The target is a CBS domain protein from Alphaproteobacteria.

Target sequence: MSDTIARVRDYMVTDLVTLSPETEIIRAITTLLDAGVSGACVLDDEGNLVGVLSKRDGLKAALSAAYYKEWGGTVADLMSTELEVFDANLDLVSAAERFVKSAFRRFPVVEEGRLLGQVSRTDVLRALSLQWR

Starting binder sequence: SNPDDFTLRDAEAFYMAIQFRARVAAENGELQDPKELGDLKMLFQVLAKMIAESSKRLRPKARRLVKEIDKASPEDVDEVLAKLEQLVIEFGQ

The two are predicted to dock like this:
């Protein structure tokens, strides 16, 4: 084991697609699809993480809009607010253990409530590979 | 967020919903309303884009359909629906 175990902040992705809670939901879905991402963190005007919206959340909204002709709602209305996050200083081994125990494929990375980045299962696996050298 | 793959069952359900809405709009004369046509085209594009993201094989075909939908007039809606249906069929293959 090296003297310094990588922390999530050392390998997280920081160039993120994010959403506003006030964005109209179908427009938000189009943003996710155009960016090729499976979901996005939702930030308030101060950069605080307030939710996460996925493409599956968007599919549900789009089906509802199709059936009921209600072009409905904002990101805030549909986003997940019970969030699982990583602290930016979480070590690599602990991050890997979280992914083993979780169905989530990615976690937001926060410090004092502010979004700093995001880490996926693939990011952790890549970091582990580099750590073992 | 969770898994998450866009499945054939998802695509079929979405197609059936947007086809139904388009048929009702046509029967009620609403395809001439720019707002209703615009909303339908957005829904058509969401389906095509979800297939494009989910299938490397179909991605070029789905992306071409997205561009056709952008230019679609009310008279094109039946043709767009037929192409979306075919895309969903191929997605299941």
């Amino acid at each position: 084991m090296s003297d310094t175990i990588a922390r999530v902040r050392d390998y997280m992705v920081t160039d993120l697609v994010t959403l506003s809670p006030e964005t109209e939901i179908i427009r938000a879905i189009t943003t996710l699809l155009d960016a090729g991402v499976s979901g996005a963190c939702v930030l308030d005007d101060e950069g605080n993480l307030v939710g996460v919206l996925s493409k599956r959340d968007g599919l549900k909204a789009a089906l509802s809009a199709a059936y009921y002709k209600e072009w409905g709602g904002t990101v805030a209305d549909l986003m997940s607010t019970e969030l699982e996050v990583f602290d930016a200083n979480l070590d690599l081994v602990s991050a890997a253990e979280r992914f083993v125990k979780s169905a989530f494929r990615r976690f937001p990375v926060v410090e004092e409530g502010r979004l700093l980045g995001q880490v996926s299962r693939t990011d952790v696996l890549r970091a582990l590979s580099l750590q073992w050298r | 967020s969770n898994p998450d793959d866009f499945t054939l069952r998802d695509a079929e359900a979405f197609y059936m919903a947007i086809q139904f809405r388009a048929r009702v709009a046509a029967e009620n004369g609403e395809l001439q309303d720019p707002k209703e046509l615009g909303d339908l085209k957005m829904l058509f594009q969401v389906l095509a884009k979800m297939i494009a993201e989910s299938s490397k094989r179909l991605r070029p075909k789905a992306r071409r359909l997205v561009k056709e939908i952008d230019k679609a007039s009310p008279e094109d809606v039946d043709e767009v629906l037929a192409k979306l249906e075919q895309l969903v069929i191929e997605f299941g293959q």

All structures and changes in binding described here are computed predictions, and none has been confirmed by measurement.

The first candidate carries the binder mutations Arg21→Leu + Glu53→Asn, and its predicted affinity for the target decreases. In the starting design, our baseline, Arg21 on helix 1 hydrogen-bonds to the backbone of target Ala65 and rests against Ala66 and Lys69. Glu53 on helix 2 lies against target Gly36 and forms a salt bridge with Lys55. The candidate cannot be placed reliably on the target. Lost polar contacts are a plausible cause, but neither mutation can be singled out.

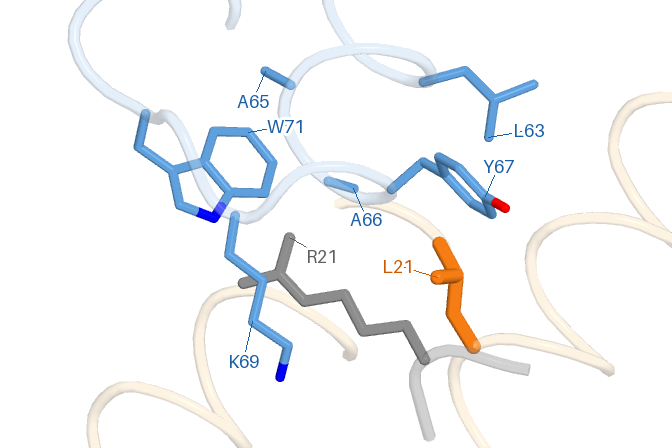
Arg21→Leu near target Ala65, Ala66 and Lys69, with the old side chain in gray, the new one in orange and target residues in blue. These views use one predicted model apiece and draw its polar contacts as dashes; the description keeps to bonds found in a majority of the models.

Met42→Leu is predicted to have essentially no effect on binding. On binder helix 2, methionine reaches both Ile26 and Trp71 of the target, while the shorter leucine keeps only Ile26. This position's contact with the tryptophan therefore seems dispensable. The baseline keeps Met42.

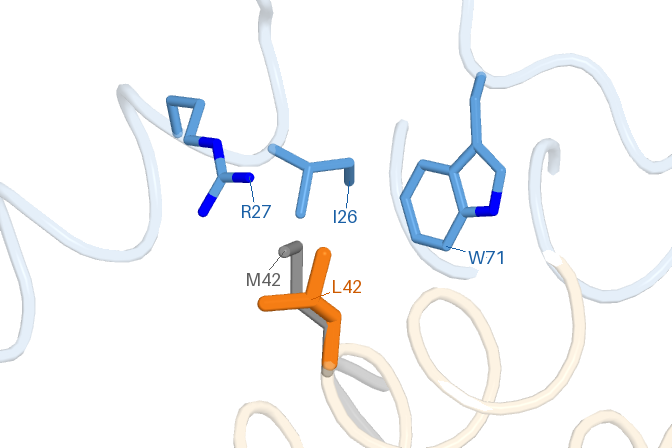
Met42→Leu beside target Ile26, Arg27 and Trp71.

With Ala17→Ile + Glu36→Trp in place, predicted binding falls. The small Ala17 on binder helix 1 sits against target Tyr67, and Glu36 on helix 2 only grazes target Lys69. Both replacements add bulk, so crowding is possible, as is the loss of a favorable charge near the lysine. No dependable model of the complex emerges to tell these apart, and the pair is dropped.

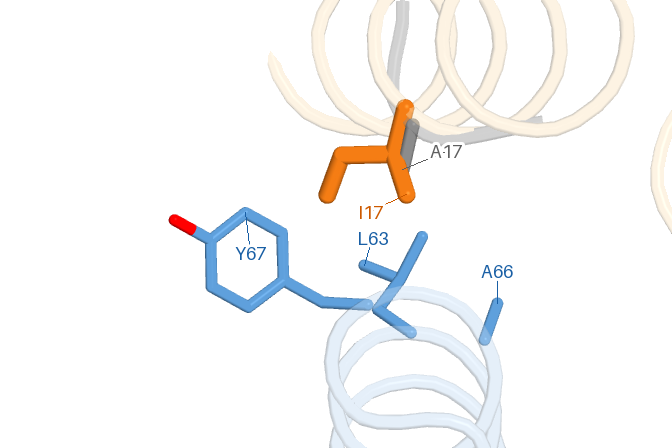
Ala17→Ile beside target Leu63, Ala66 and Tyr67.

The Ser1→Val candidate's computed affinity is maintained. Neither serine nor valine makes lasting contact with the target from the binder's N-terminal loop, so the added hydrophobic surface probably has nothing to bury itself against. The baseline is unchanged.

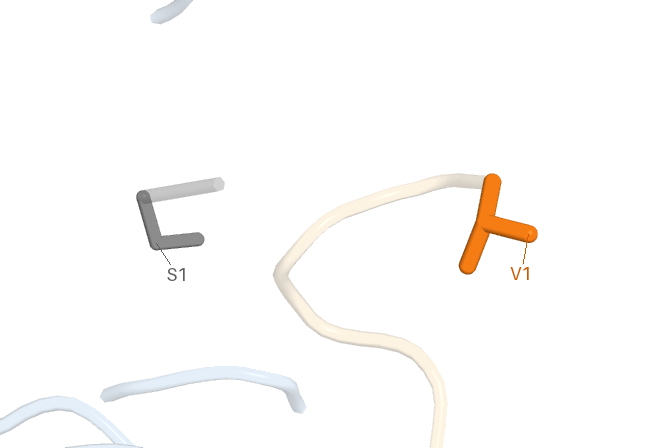
Ser1→Val, with the earlier binder superimposed on the new pose and no target residue close enough to show.

Glu36→Asp + Lys49→Glu weakens predicted binding. On binder helix 2, Lys49 lies along target Leu33 and pairs its charge with target Asp34, whereas Glu36 has only its glancing contact with target Lys69. The candidate's bound position is uncertain. A glutamate at 49 would face an acidic residue and could turn attraction into repulsion, although the shortening at 36 may contribute too.

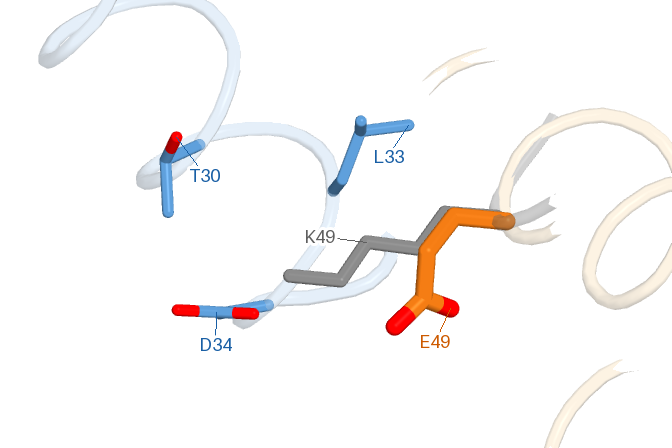
Lys49→Glu beside target Thr30, Leu33 and Asp34.

With Arg21→Glu alone, modelled binding falls. The binder's arginine donates a hydrogen bond to the backbone of target Ala65 and lies against Ala66 and Lys69. The mutant yields no trustworthy pose, but chemistry suggests a reason: a carboxylate cannot donate a hydrogen bond to a backbone carbonyl. Putting a negative charge near target Lys69 apparently does not compensate.

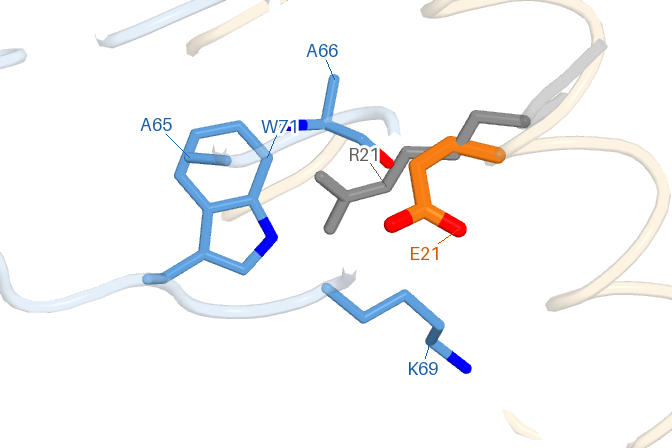
Arg21→Glu beside target Ala65, Ala66, Lys69 and Trp71.

The Arg21→Leu + Asp39→Ala candidate's predicted affinity decreases. Leucine has no side-chain donor for the target backbone, and alanine trims a residue on binder helix 2 that leans on target Trp71. How the candidate would sit is unresolved, and either loss could matter. The result does fit the earlier replacements of Arg21.

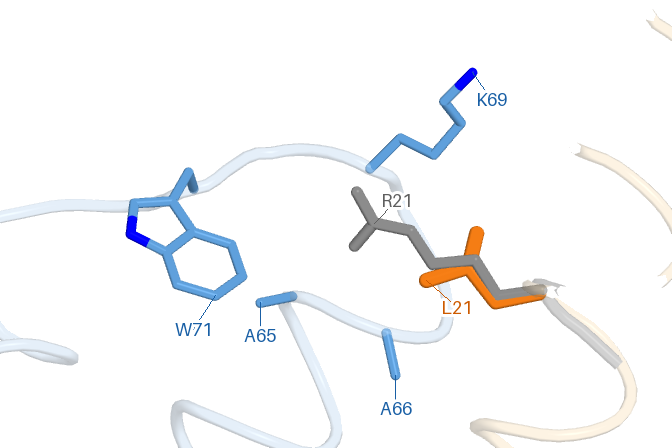
Arg21→Leu, superimposed on the earlier design's pose, near target Ala65, Ala66, Lys69 and Trp71.

Gln86→Glu leaves expected binding about the same. This position on binder helix 4 has no persistent contact with the target in either form, which probably explains why the new charge matters little. The starting design is still the baseline.

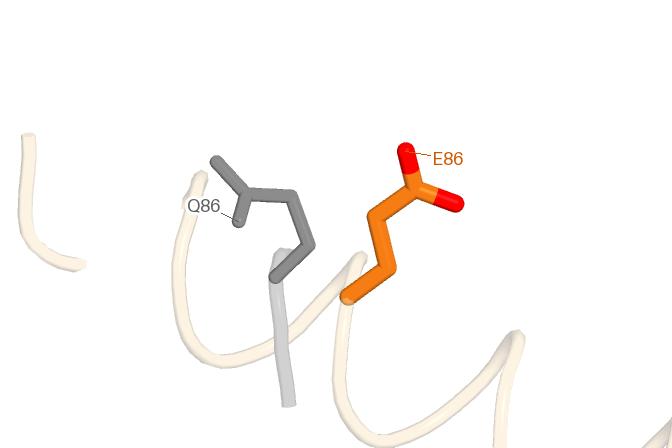
Gln86→Glu, with no target residue near enough to be drawn.

With Asp39→Arg in place, predicted binding rises. Both side chains contact target Trp71 from binder helix 2, but arginine's long chain and flat, positive end may suit an aromatic ring better than a short carboxylate does. The model also changes elsewhere: binder Arg21 gains hydrogen bonds to the backbone of target Ala66 and Tyr67, while giving up its packing against Ala66. The benefit may thus be partly indirect. This candidate becomes the baseline.

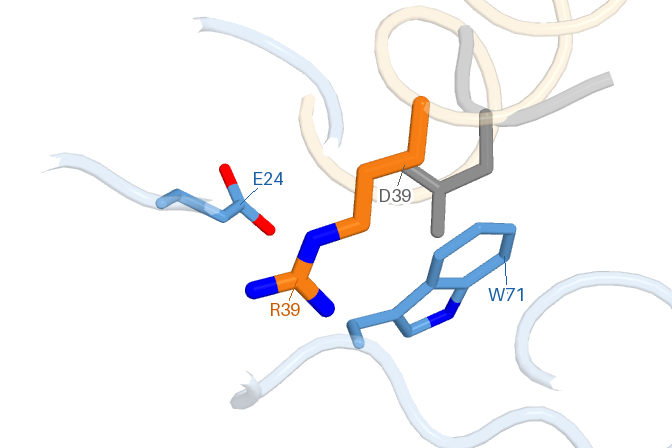
Asp39→Arg beside target Glu24 and Trp71.

The Lys49→Val candidate's computed affinity decreases sharply. The binder's lysine does double duty, laying its hydrocarbon stem on target Leu33 and offering its amine to target Asp34. Valine is hydrophobic but short and uncharged, and it is also less at home in a helix. No convincing complex is obtained, so we can only infer that reach and positive charge matter here.

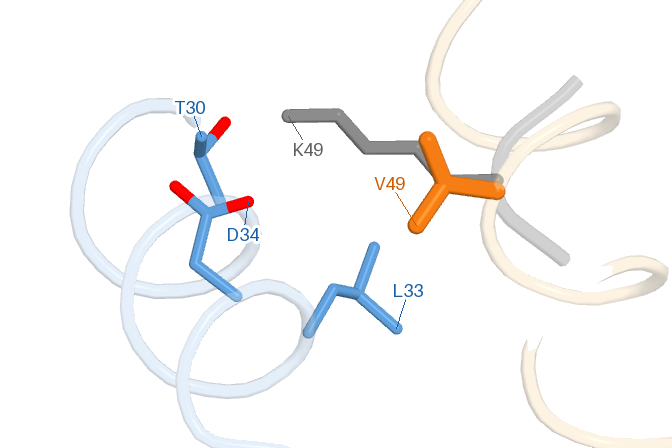
Lys49→Val beside target Thr30, Leu33 and Asp34.

Asp5→Gln + Arg21→Leu greatly weakens predicted binding. Asp5, in the binder's opening loop, hydrogen-bonds to target Arg56 through its backbone, which glutamine could in principle do as well. Binder Arg21 now bonds to the backbone of target Ala66 and Tyr67 and nestles against Lys69 and Trp71. Its removal is the likelier cause, but the candidate has no well-defined pose and the mutations are not tested separately.

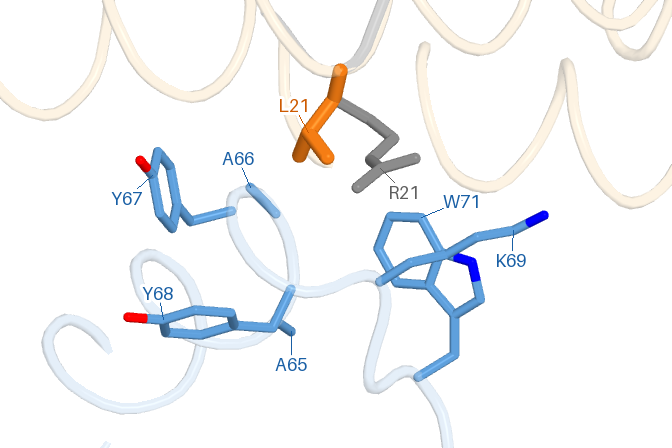
Arg21→Leu, overlaid on the earlier design's pose, near target Ala66, Tyr67, Lys69 and Trp71.

With Phe14→Leu in place, modelled binding rises. In the baseline, Phe14 on binder helix 1 touches target Ala62 and Leu63. Leucine keeps both and also engages target Leu59. Further along the helix, binder Ala17 and Arg21 regain packing against target Tyr67 and Ala66 respectively, while Met50 on helix 2 loses contact with target Lys55. A compact aliphatic side chain may let helix 1 settle better than a rigid ring does. Leu14 joins Arg39 in the baseline.

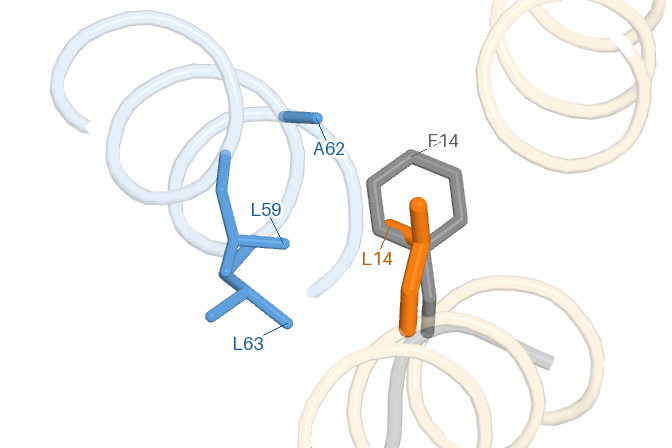
Phe14→Leu beside target Leu59, Ala62 and Leu63.

The Leu43→Phe candidate's predicted affinity decreases. Leu43 on binder helix 2 fits among target Ala62, Ala66 and Trp71. Phenylalanine keeps these neighbors and adds target Ile26, and other contacts appear, including a salt bridge from binder Arg39 to target Glu24. However, binder Leu14 loses target Ala62, and binder Arg21 loses its hydrogen bonds to the backbone of Ala66 and Tyr67. The larger ring seems to disturb contacts worth more than those it brings, and Leu43 stays.

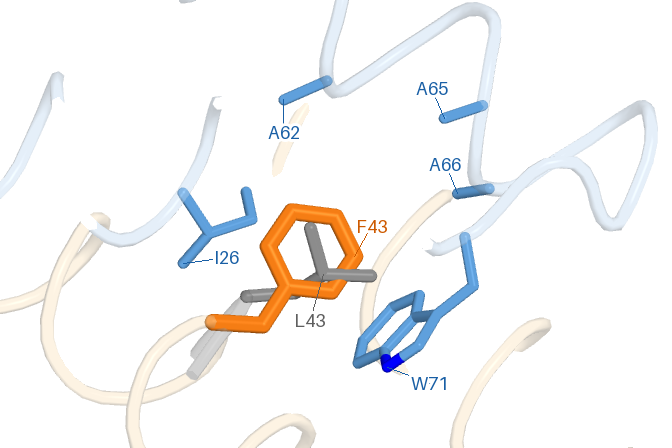
Leu43→Phe among target Ile26, Ala62, Ala66 and Trp71.

Val46→Ile + Glu53→Asn improves predicted binding. Both lie on binder helix 2. Valine only brushes target Ile26, Thr30, Leu33 and Ala62, whereas isoleucine, one carbon larger, packs against Ile29 and Leu33. At 53, the salt bridge to target Lys55 gives way to a hydrogen bond from asparagine to the backbone of target Leu33. Fuller packing, the new bond or both may be responsible, and the two mutations enter the baseline together.

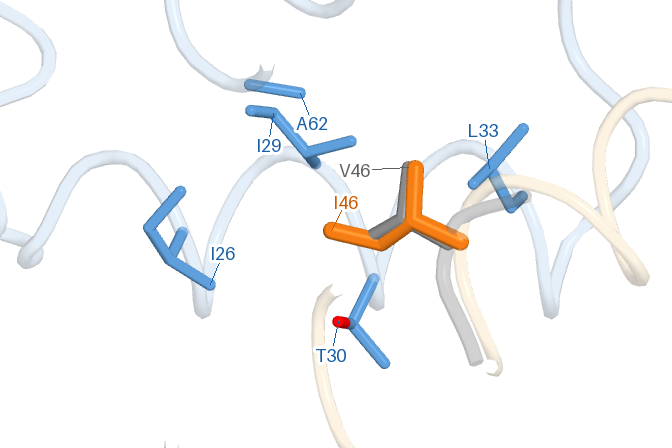
Val46→Ile among target Ile26, Ile29, Thr30, Leu33 and Ala62.

With Ile46→Ala in place, computed binding falls. The binder's alanine no longer reaches target Ile29 and scarcely meets Leu33, probably leaving this hydrophobic patch underfilled. That supports a need for bulk at 46, though it does not tell us how much isoleucine gains over valine. Ile46 is retained.

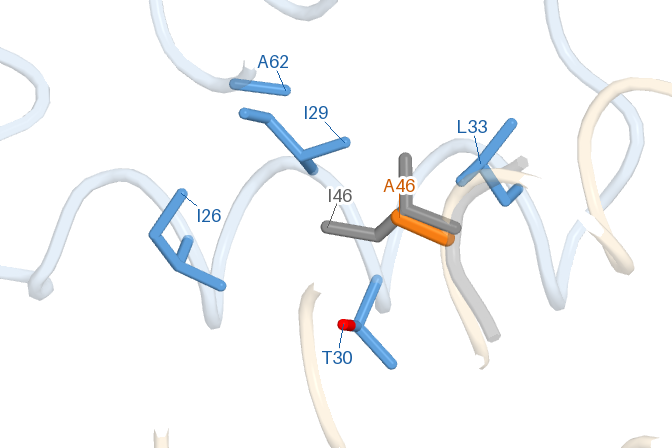
Ile46→Ala among target Ile26, Ile29, Thr30, Leu33 and Ala62.

The Leu14→His candidate's predicted affinity decreases. Histidine holds on to target Leu59 but loses Ala62 and Leu63, and an added contact between binder Phe6 and target Leu59 does not make up the difference. A polar ring is probably a poor match for this nonpolar surface. Both rings tried at 14 fare worse than leucine, which suggests that shape matters as well.

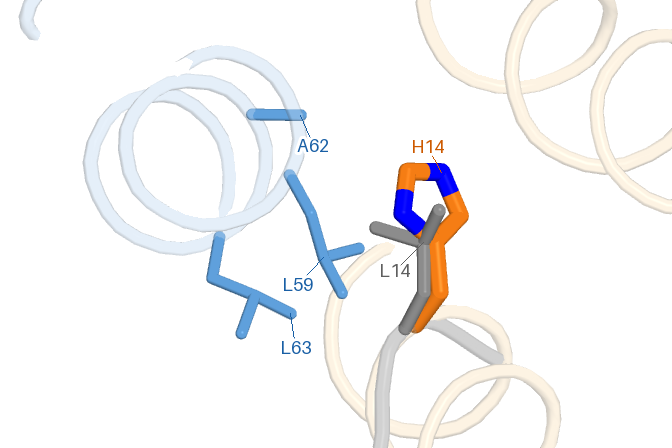
Leu14→His beside target Leu59, Ala62 and Leu63.

The best design overall carries Phe14→Leu + Asp39→Arg + Val46→Ile + Glu53→Asn. It is predicted to bind far better than the starting design, and its interface is modelled with confidence.

Final binder sequence: SNPDDFTLRDAEALYMAIQFRARVAAENGELQDPKELGRLKMLFQILAKMIANSSKRLRPKARRLVKEIDKASPEDVDEVLAKLEQLVIEFGQ

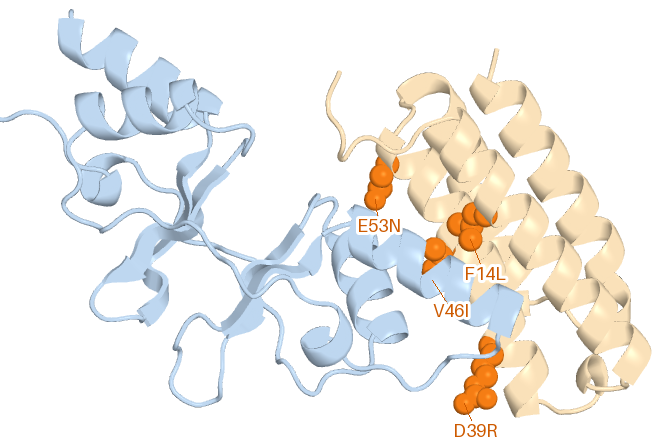
The whole final complex, with the target in pale blue, the binder in pale orange and the side chains that differ from the start as orange spheres.

Against this target, the predictions favor a hydrophobic center built from aliphatic side chains of well-matched size. Binder Leu14 covers target Leu59, Ala62 and Leu63, and binder Leu43 meets target Ala62, Ala66 and Trp71. Binder Ile46 fills the space by target Ile29 and Leu33, while Met50, which is never varied, spans target Leu33 and Leu59.

Around that center, they favor long, positively charged side chains on the binder: Arg21 to hydrogen-bond with the backbone of target Ala66 and Tyr67, Arg39 to lie on target Trp71, and Lys49 to pair with target Asp34. Binder Asn53 bonds to the backbone of target Leu33, though its support comes only in company with Ile46. The model also shows salt bridges from binder Asp10 to target Arg56 and from binder Glu30 and Glu36 to target Lys69, none of them tested in isolation.

The predictions argue against replacing the binder's Arg21 or Lys49 with acidic or shorter hydrophobic residues, placing rings at 14 or 43, shrinking 46 to alanine, or enlarging 17 and 36 together. Leucine at 42 and the mutations tried at positions 1 and 86, which lack stable target contacts, make little predicted difference.